The target is a nuclear transport factor 2 family protein from Devosia, possibly a single domain of it.

Target sequence: MHTEIVASYMQSWLDQDETRFLSLLSPDVLIVESYGPTYRGHAECSAWFRGWHGSPAFGRVTRWELGRCYVDEKRSAVFCEWDFECVYEGKTGGFLGASLYLVRDRLVTELREYKTEREQFRPINLAGRP

Starting minibinder sequence: SRLRRIFEALGDEMARYFRGNPLTRREIIAAKSEFRSEIDEIFQRALRAARTAEEFRRAFFLAEEARTQLTRLANEAVRRQ

Predicted structure:
């Protein structure tokens, strides 16, 4: 159930389906993007969604793949890792991330996004011995 | 946009540095740190100047593009060792 809501949320972005997107959100939802923007309630979330897909469009999500998910049934929370890709201004963008979803009555009440770099590296060189 | 041009100029500078020099692993890590700080400074200035949701979003994605390029250049330099 909870992972189905997460998958539906992500698919609504891939499909650019605002009706589906809003239908997954409680009327008093709070969404926090990884870099600080916040959107509260359907009106702000709708404006955010339309800012991506309107005329002129900012861009579109091209791939959003769900990774590991962890569910706390008692607290109705889901924590999911994901891999995100989009196009914007003719360029491909993207990153790895994770989201915390709080769910009540089959609606998302809170969503917090965190990101990390797609490109990873090992800064510690213990070898001196390759 | 003006912000894109600023980040593109920085990207060219990063490419010249990492591809144009024989660097040790420690030098690569140090340079990555310095360039990352410069990206973050440009990004923070852009956020302070932004007035619309689109301007915040553009600043974020342009900075991410620069961070991605930086990591690719640094990793490329490590592989050349």
């Amino acid at each position: 159930m909870h992972t189905e809501i997460v998958a539906s949320y992500m698919q609504s972005w891939l499909d650019q389906d605002e009706t589906r997107f809003l239908s997954l959100l409680s009327p008093d939802v709070l969404i926090v993007e990884s870099y600080g923007p916040t959107y509260r309630g359907h009106a702000e979330c709708s404006a955010w969604f339309r800012g991506w897909h309107g005329s002129p469009a900012f861009g579109r999500v091209t791939r959003w793949e769900l990774g590991r998910c962890y569910v706390d049934e008692k607290r109705s929370a889901v924590f999911c890792e994901w891999d995100f890709e989009c196009v914007y201004e003719g360029k491909t963008g993207g990153f790895l991330g994770a989201s915390l979803y709080l769910v009540r009555d089959r609606l998302v009440t809170e969503l917090r996004e965190y990101k990390t770099e797609r490109e990873q590296f090992r800064p510690i060189n213990l070898a001196g011995r390759p | 946009s003006r912000l894109r041009r600023i980040f593109e100029a920085l990207g060219d500078e990063m490419a010249r540095y990492f591809r144009g020099n024989p660097l040790t692993r420690r030098e690569i890590i140090a340079a990555k740190s310095e360039f990352r700080s410069e990206i973050d400074e440009i990004f923070q200035r852009a956020l302070r100047a932004a007035r619309t949701a689109e301007e915040f979003r553009r600043a974020f994605f342009l900075a991410e593009e620069a961070r991605t390029q930086l990591t690719r250049l640094a990793n490329e330099a490590v592989r050349r060792q």

The structures and binding effects described here may be plausible, but all are computed and none is measured.

## Variant 1: R57Y

If R57Y were made, binding would probably be severely compromised. In the starting design, our first lead, R57 on helix 3 lies against the target's W52 and F58. Tyrosine seems a reasonable partner for those rings, yet the variant has no reliable modelled pose, and the old contacts don't explain why.

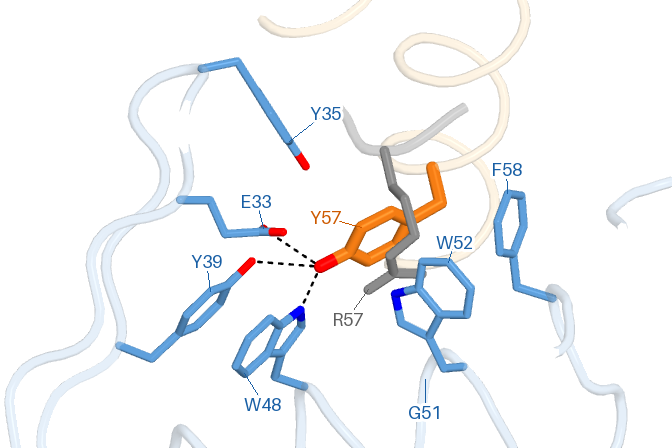
R57Y near target W48, W52 and F58, with the old side chain gray, the new one orange and target residues blue. Here and below, any dashes link polar atoms that lie close in one sampled model; some don't hold up in repeat predictions, and the text doesn't count them.

## Variant 2: F60D/L62E/T71N

The binder carrying F60D/L62E/T71N is predicted to bind far worse than the current lead. All three sit on helix 3: F60 nestles against the target's Y35, F95 and K115, L62 grazes its Y88, and T71 rests on its E119. No convincing complex forms. I suspect the cost of putting a charged aspartate into an aromatic patch, but the edits aren't tested separately.

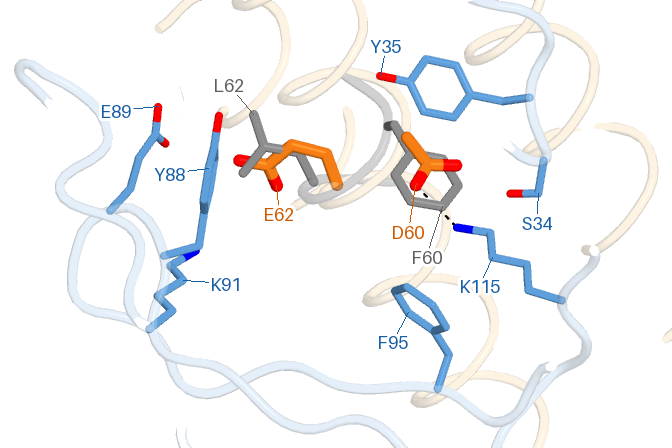
F60D and L62E with target Y35, Y88, F95 and K115.

## Variant 3: K32P/R36H/F56I

K32P/R36H/F56I is expected to weaken binding sharply. On helix 2, K32 leans on the target's F121 and R36 forms a salt bridge with its E117, while F56 on helix 3 only brushes target Y35. The variant's placement is uncertain. Proline may disrupt helix 2, and the shorter, mostly neutral histidine would struggle to keep the salt bridge.

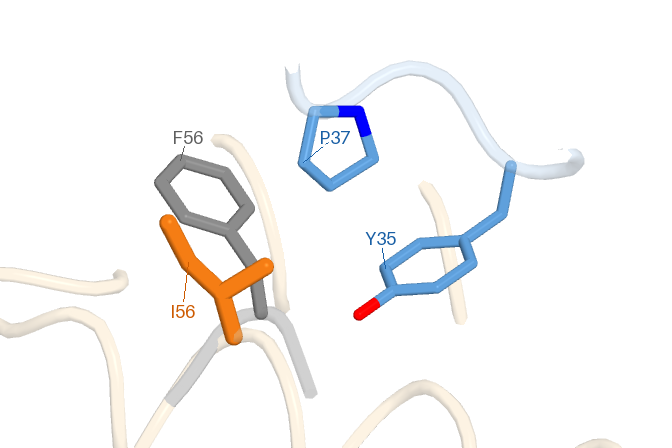
F56I beside target Y35 and P37.

## Variant 4: E64N

With E64N, binding would probably suffer badly. E64 on helix 3 lies along the target's K115 and forms a salt bridge with it. Asparagine is shorter and neutral, and leaves no dependable pose. That suggests the pairing with K115 is worth more than any relief from repulsion by the nearby target E117.

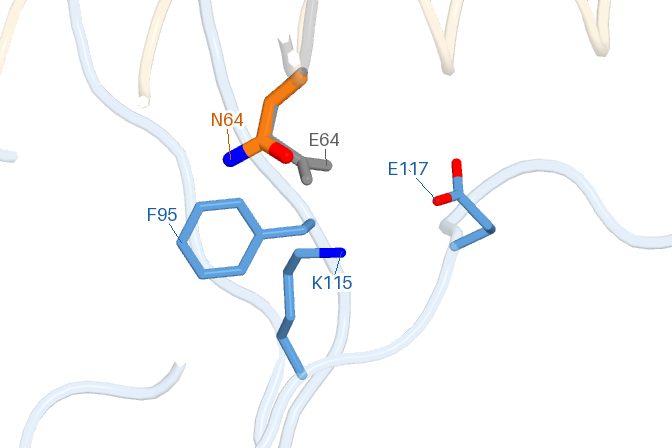
E64N laid onto the earlier design's pose, with target F95, K115 and E117.

## Variant 5: R4K/R25Y/E64Q

The R4K/R25Y/E64Q binder falls far short of the current lead in predicted binding, with no settled pose. R4 on helix 1 pairs with the target's E89, and R25 on helix 2 hydrogen bonds to the backbone of target R122. Glutamine keeps the length of binder E64 but drops its charge. This fits a need for an acid facing target K115, though the other edits could also be responsible.

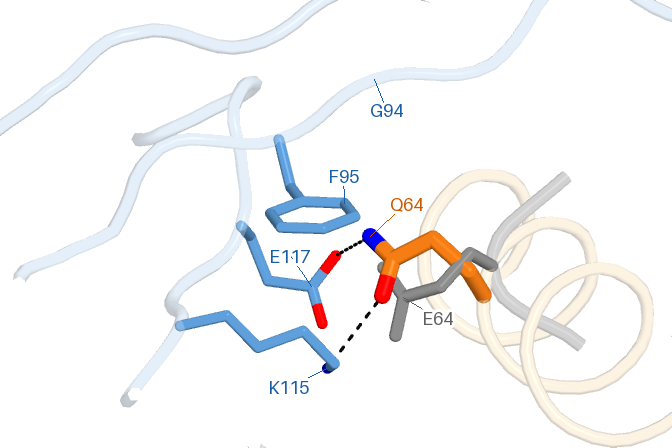
E64Q near target F95, K115 and E117.

## Variant 6: K32W/F56H/E65L

K32W/F56H/E65L is expected to leave binding about as is. W32 rests on the target's F121 just as lysine does, and H56 skims target Y35 and P37. On helix 3, L65 trades glutamate's hydrogen bond to target Y88 for packing against target K91.

Elsewhere, binder I28 reaches target F121, while binder F61 loses its backbone hydrogen bond to target Y88. The gains and losses may simply cancel, and the starting design remains the lead.

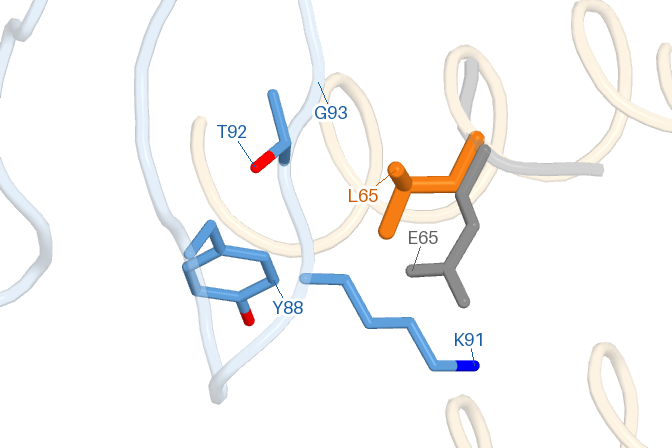
E65L beside target Y88 and K91.

## Variant 7: R25Q

If R25Q were made, binding would probably be little changed. Arginine hydrogen bonds to the backbone of the target's R122, and glutamine finds the backbone of N125 in the same loop. A backbone partner doesn't require a charged side chain, which may explain the tolerance. The edit isn't kept.

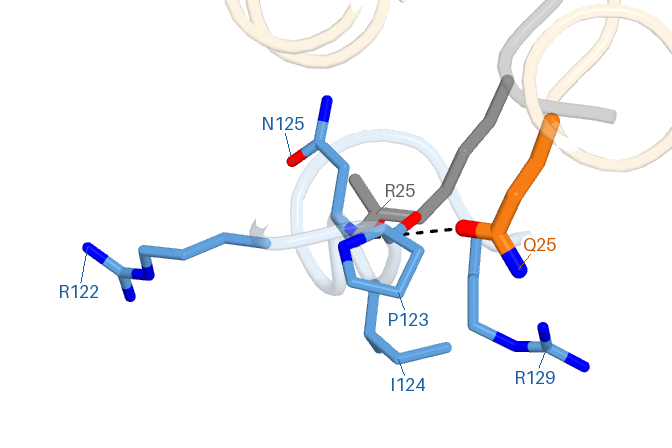
R25Q along the target loop containing R122 and N125.

## Variant 8: F61M

Carrying F61M, the binder is predicted to underperform the current lead by a wide margin. F61 on helix 3 sits in a pocket formed by the target's W52, F58, F84, C86 and Y88. Methionine is hydrophobic too, but gives no trustworthy pose. The pocket seems to favor a broad, rigid ring over a flexible chain.

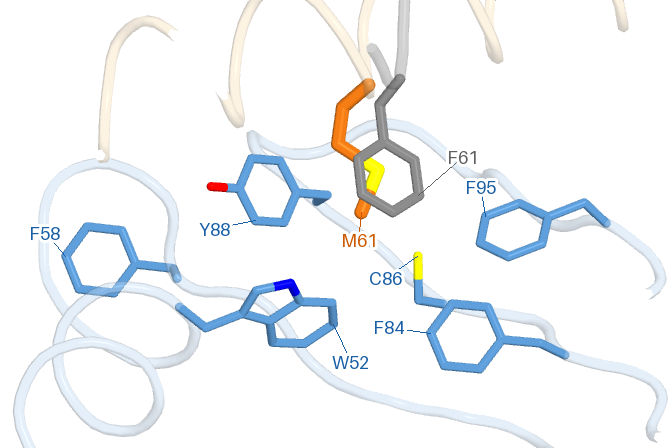
F61M among target W52, F58, F84, C86, Y88 and F95.

## Variant 9: F61K

F61K is expected to weaken binding drastically. It removes the same ring and offers a positive charge to a largely nonpolar pocket. Again the binder can't be placed reliably. Burying lysine is probably costly, although the methionine result suggests that losing the ring is damaging enough.

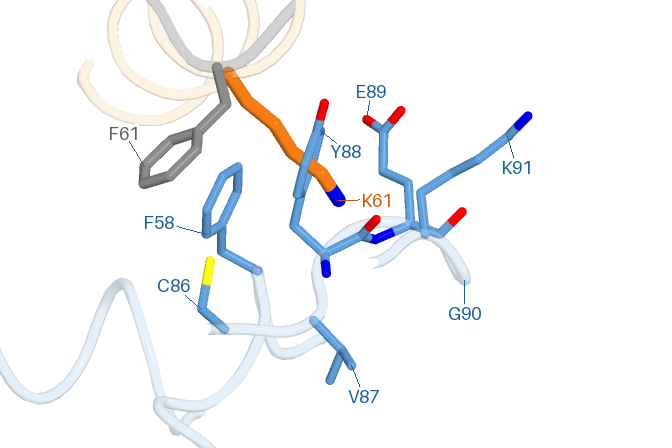
F61K laid onto the earlier design's pose, near target F58, C86 and Y88.

## Variant 10: R72Y

Making R72Y would probably leave binding more or less untouched. Neither arginine nor tyrosine at this helix 3 position holds a lasting contact with the target, so there is little to gain or lose directly. Binder R25 gives up its hydrogen bond to the backbone of target R122 at no evident cost. The lead is unchanged.

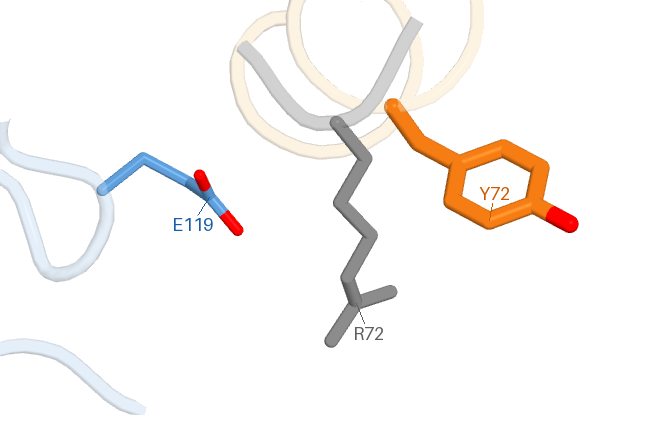
R72Y near target E119.

## Variant 11: R58Y/R67H/T71W

The binder with R58Y/R67H/T71W trails the current lead badly in predicted binding. Along helix 3, R58 forms a salt bridge with the target's E89, R67 sits near the like-charged target K115, and T71 touches target E119. No credible pose emerges. Losing the salt bridge or crowding the target's loop with tryptophan could each outweigh any easing of repulsion.

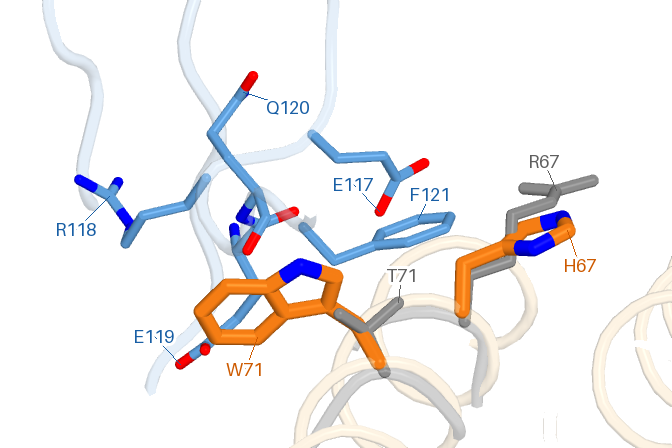
T71W and R67H laid onto the earlier design's pose, with target E117, E119 and F121.

## Variant 12: F56Q

F56Q is expected to improve binding. Phenylalanine makes only glancing contact with the target's Y35, and glutamine does much the same with Y35 and P37, so the local contacts hardly explain the gain.

The clearer changes are farther away. Binder I29 and A74 now meet the target's F121, and binder N75 shifts its hydrogen bond from target E119 to the backbone of Q120. Removing a bulky, underused ring may let the helices settle better. This variant becomes the current lead.

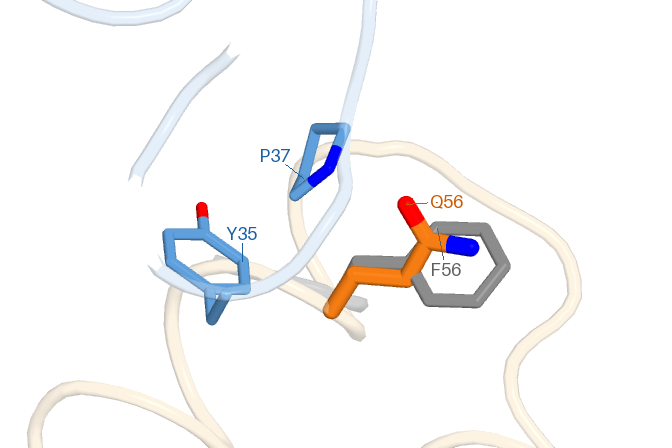
F56Q next to target Y35 and P37.

## Variant 13: R25Q/F61W/R72W

If R25Q/F61W/R72W were added, binding would probably be compromised. W61 keeps the pocket contacts and extends to the target's G93 and G94. However, Q25 lets go of the target's R122 and N125, and W72 loses the salt bridge that R72 makes with target E119 in the current lead. Binder I29, K32 and A74 also come off target F121.

The larger ring might shift the binder, or the lost polar contacts might loosen that end. Positions 25 and 72 tolerate changes in the starting design, but that doesn't clear them here.

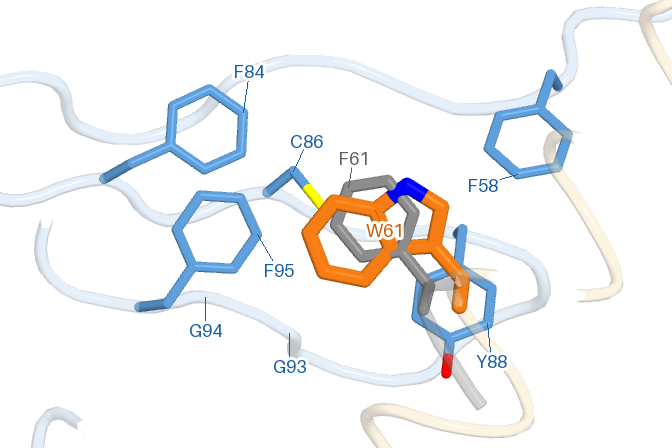
F61W among target F58, F84, C86, Y88, G93, G94 and F95.

## Variant 14: A53L/E54P/R57Y

The binder carrying A53L/E54P/R57Y is predicted to outperform the current lead. L53 reaches the target's A47, where alanine has no stable contact. P54 lightly touches target G51 and F58, and sits at the start of helix 3, where proline is usually well tolerated. Y57 keeps arginine's contacts with target W52 and F58, adds W48 and G51, and hydrogen bonds to the W48 backbone.

Recall that R57Y alone is predicted to be very damaging in the starting design. Its new neighbors, Q56 included, may position the ring differently, but no single edit can take the credit. All three join F56Q in the current lead.

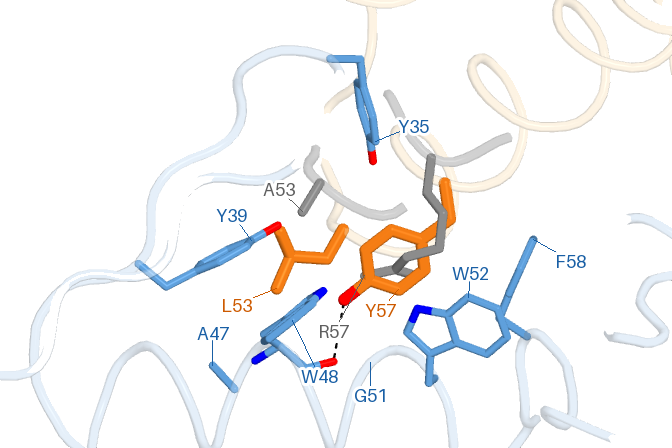
R57Y and A53L against target A47, W48, G51, W52 and F58.

## Variant 15: R26A/K32F/E38Q

R26A/K32F/E38Q is expected to weaken binding. On helix 2, positions 26 and 38 stay clear of the target before and after, and F32 touches target F121 as lysine does. Elsewhere, binder R4 loses its salt bridge to target E89, binder R25 leaves target I124, and binder L53 slides from target A47 to G51. Binder Y57 does gain a hydrogen bond to target E33. The harm looks indirect, and the edited sites' contacts don't account for it. The lead stays.

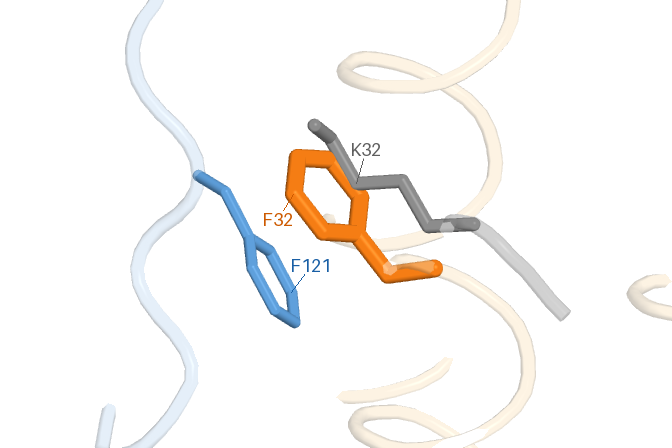
K32F beside target F121.

## Variant 16: L47D

With L47D, binding would probably be greatly reduced. L47 on helix 2 sits against the target's Y35, and aspartate leaves no well-defined complex. A short, charged side chain is a poor cover for an aromatic ring, and it may also destabilize the binder's helix.

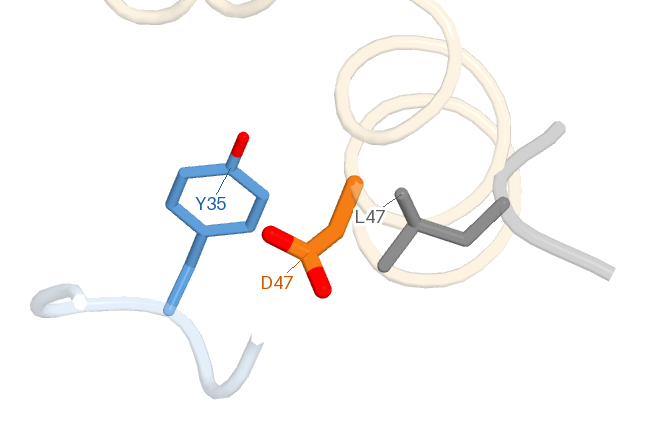
L47D laid onto the earlier design's pose, with target Y35.

## What the predictions favor

The best design overall is variant 14, which carries A53L/E54P/F56Q/R57Y. It has a confidently modelled interface and is predicted to bind far better than the starting design.

Final sequence: SRLRRIFEALGDEMARYFRGNPLTRREIIAAKSEFRSEIDEIFQRALRAARTLPEQYRAFFLAEEARTQLTRLANEAVRRQ

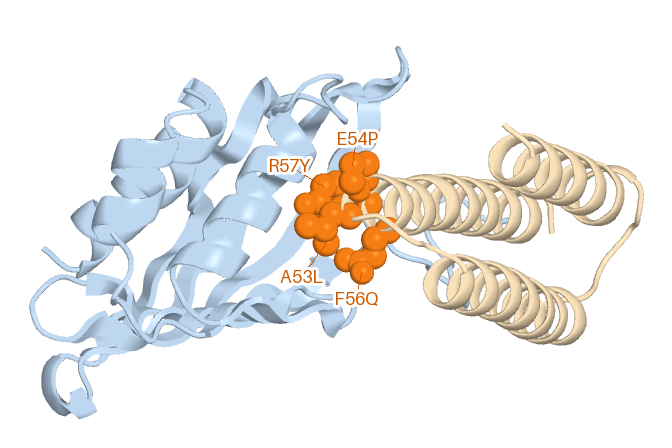
The final complex, with the target pale blue, the binder pale orange and side chains that differ from the start as orange spheres.

The predictions favor a nonpolar core built around helix 3. Keep binder F61 in the pocket of target W52, F58, F84, C86, Y88 and F95, with binder F60 beside it and binder F43 and L47 covering target Y35. Binder position 56 does better with glutamine than phenylalanine, and in the final model it hydrogen bonds to target Y39. Binder Y57 suits the target helix around W48 and W52, but is favored only in the company of L53, P54 and Q56.

Around that core, they favor complementary charges, most clearly binder E64 opposite target K115. Binder R4 and R58 pair with target E89, and binder R72 with target E119, though their individual worth is less certain. At the far end, binder I28, I29, A74 and V78 give target F121 a nonpolar surface, while binder N75 hydrogen bonds to the same loop.

Avoid flexible or charged replacements for binder F61, acids at binder positions 47 and probably 60, and neutralizing binder E64. Don't assume a bigger ring will help, either: the variants with one at binder position 32, or with tryptophan at 61, show no predicted gain.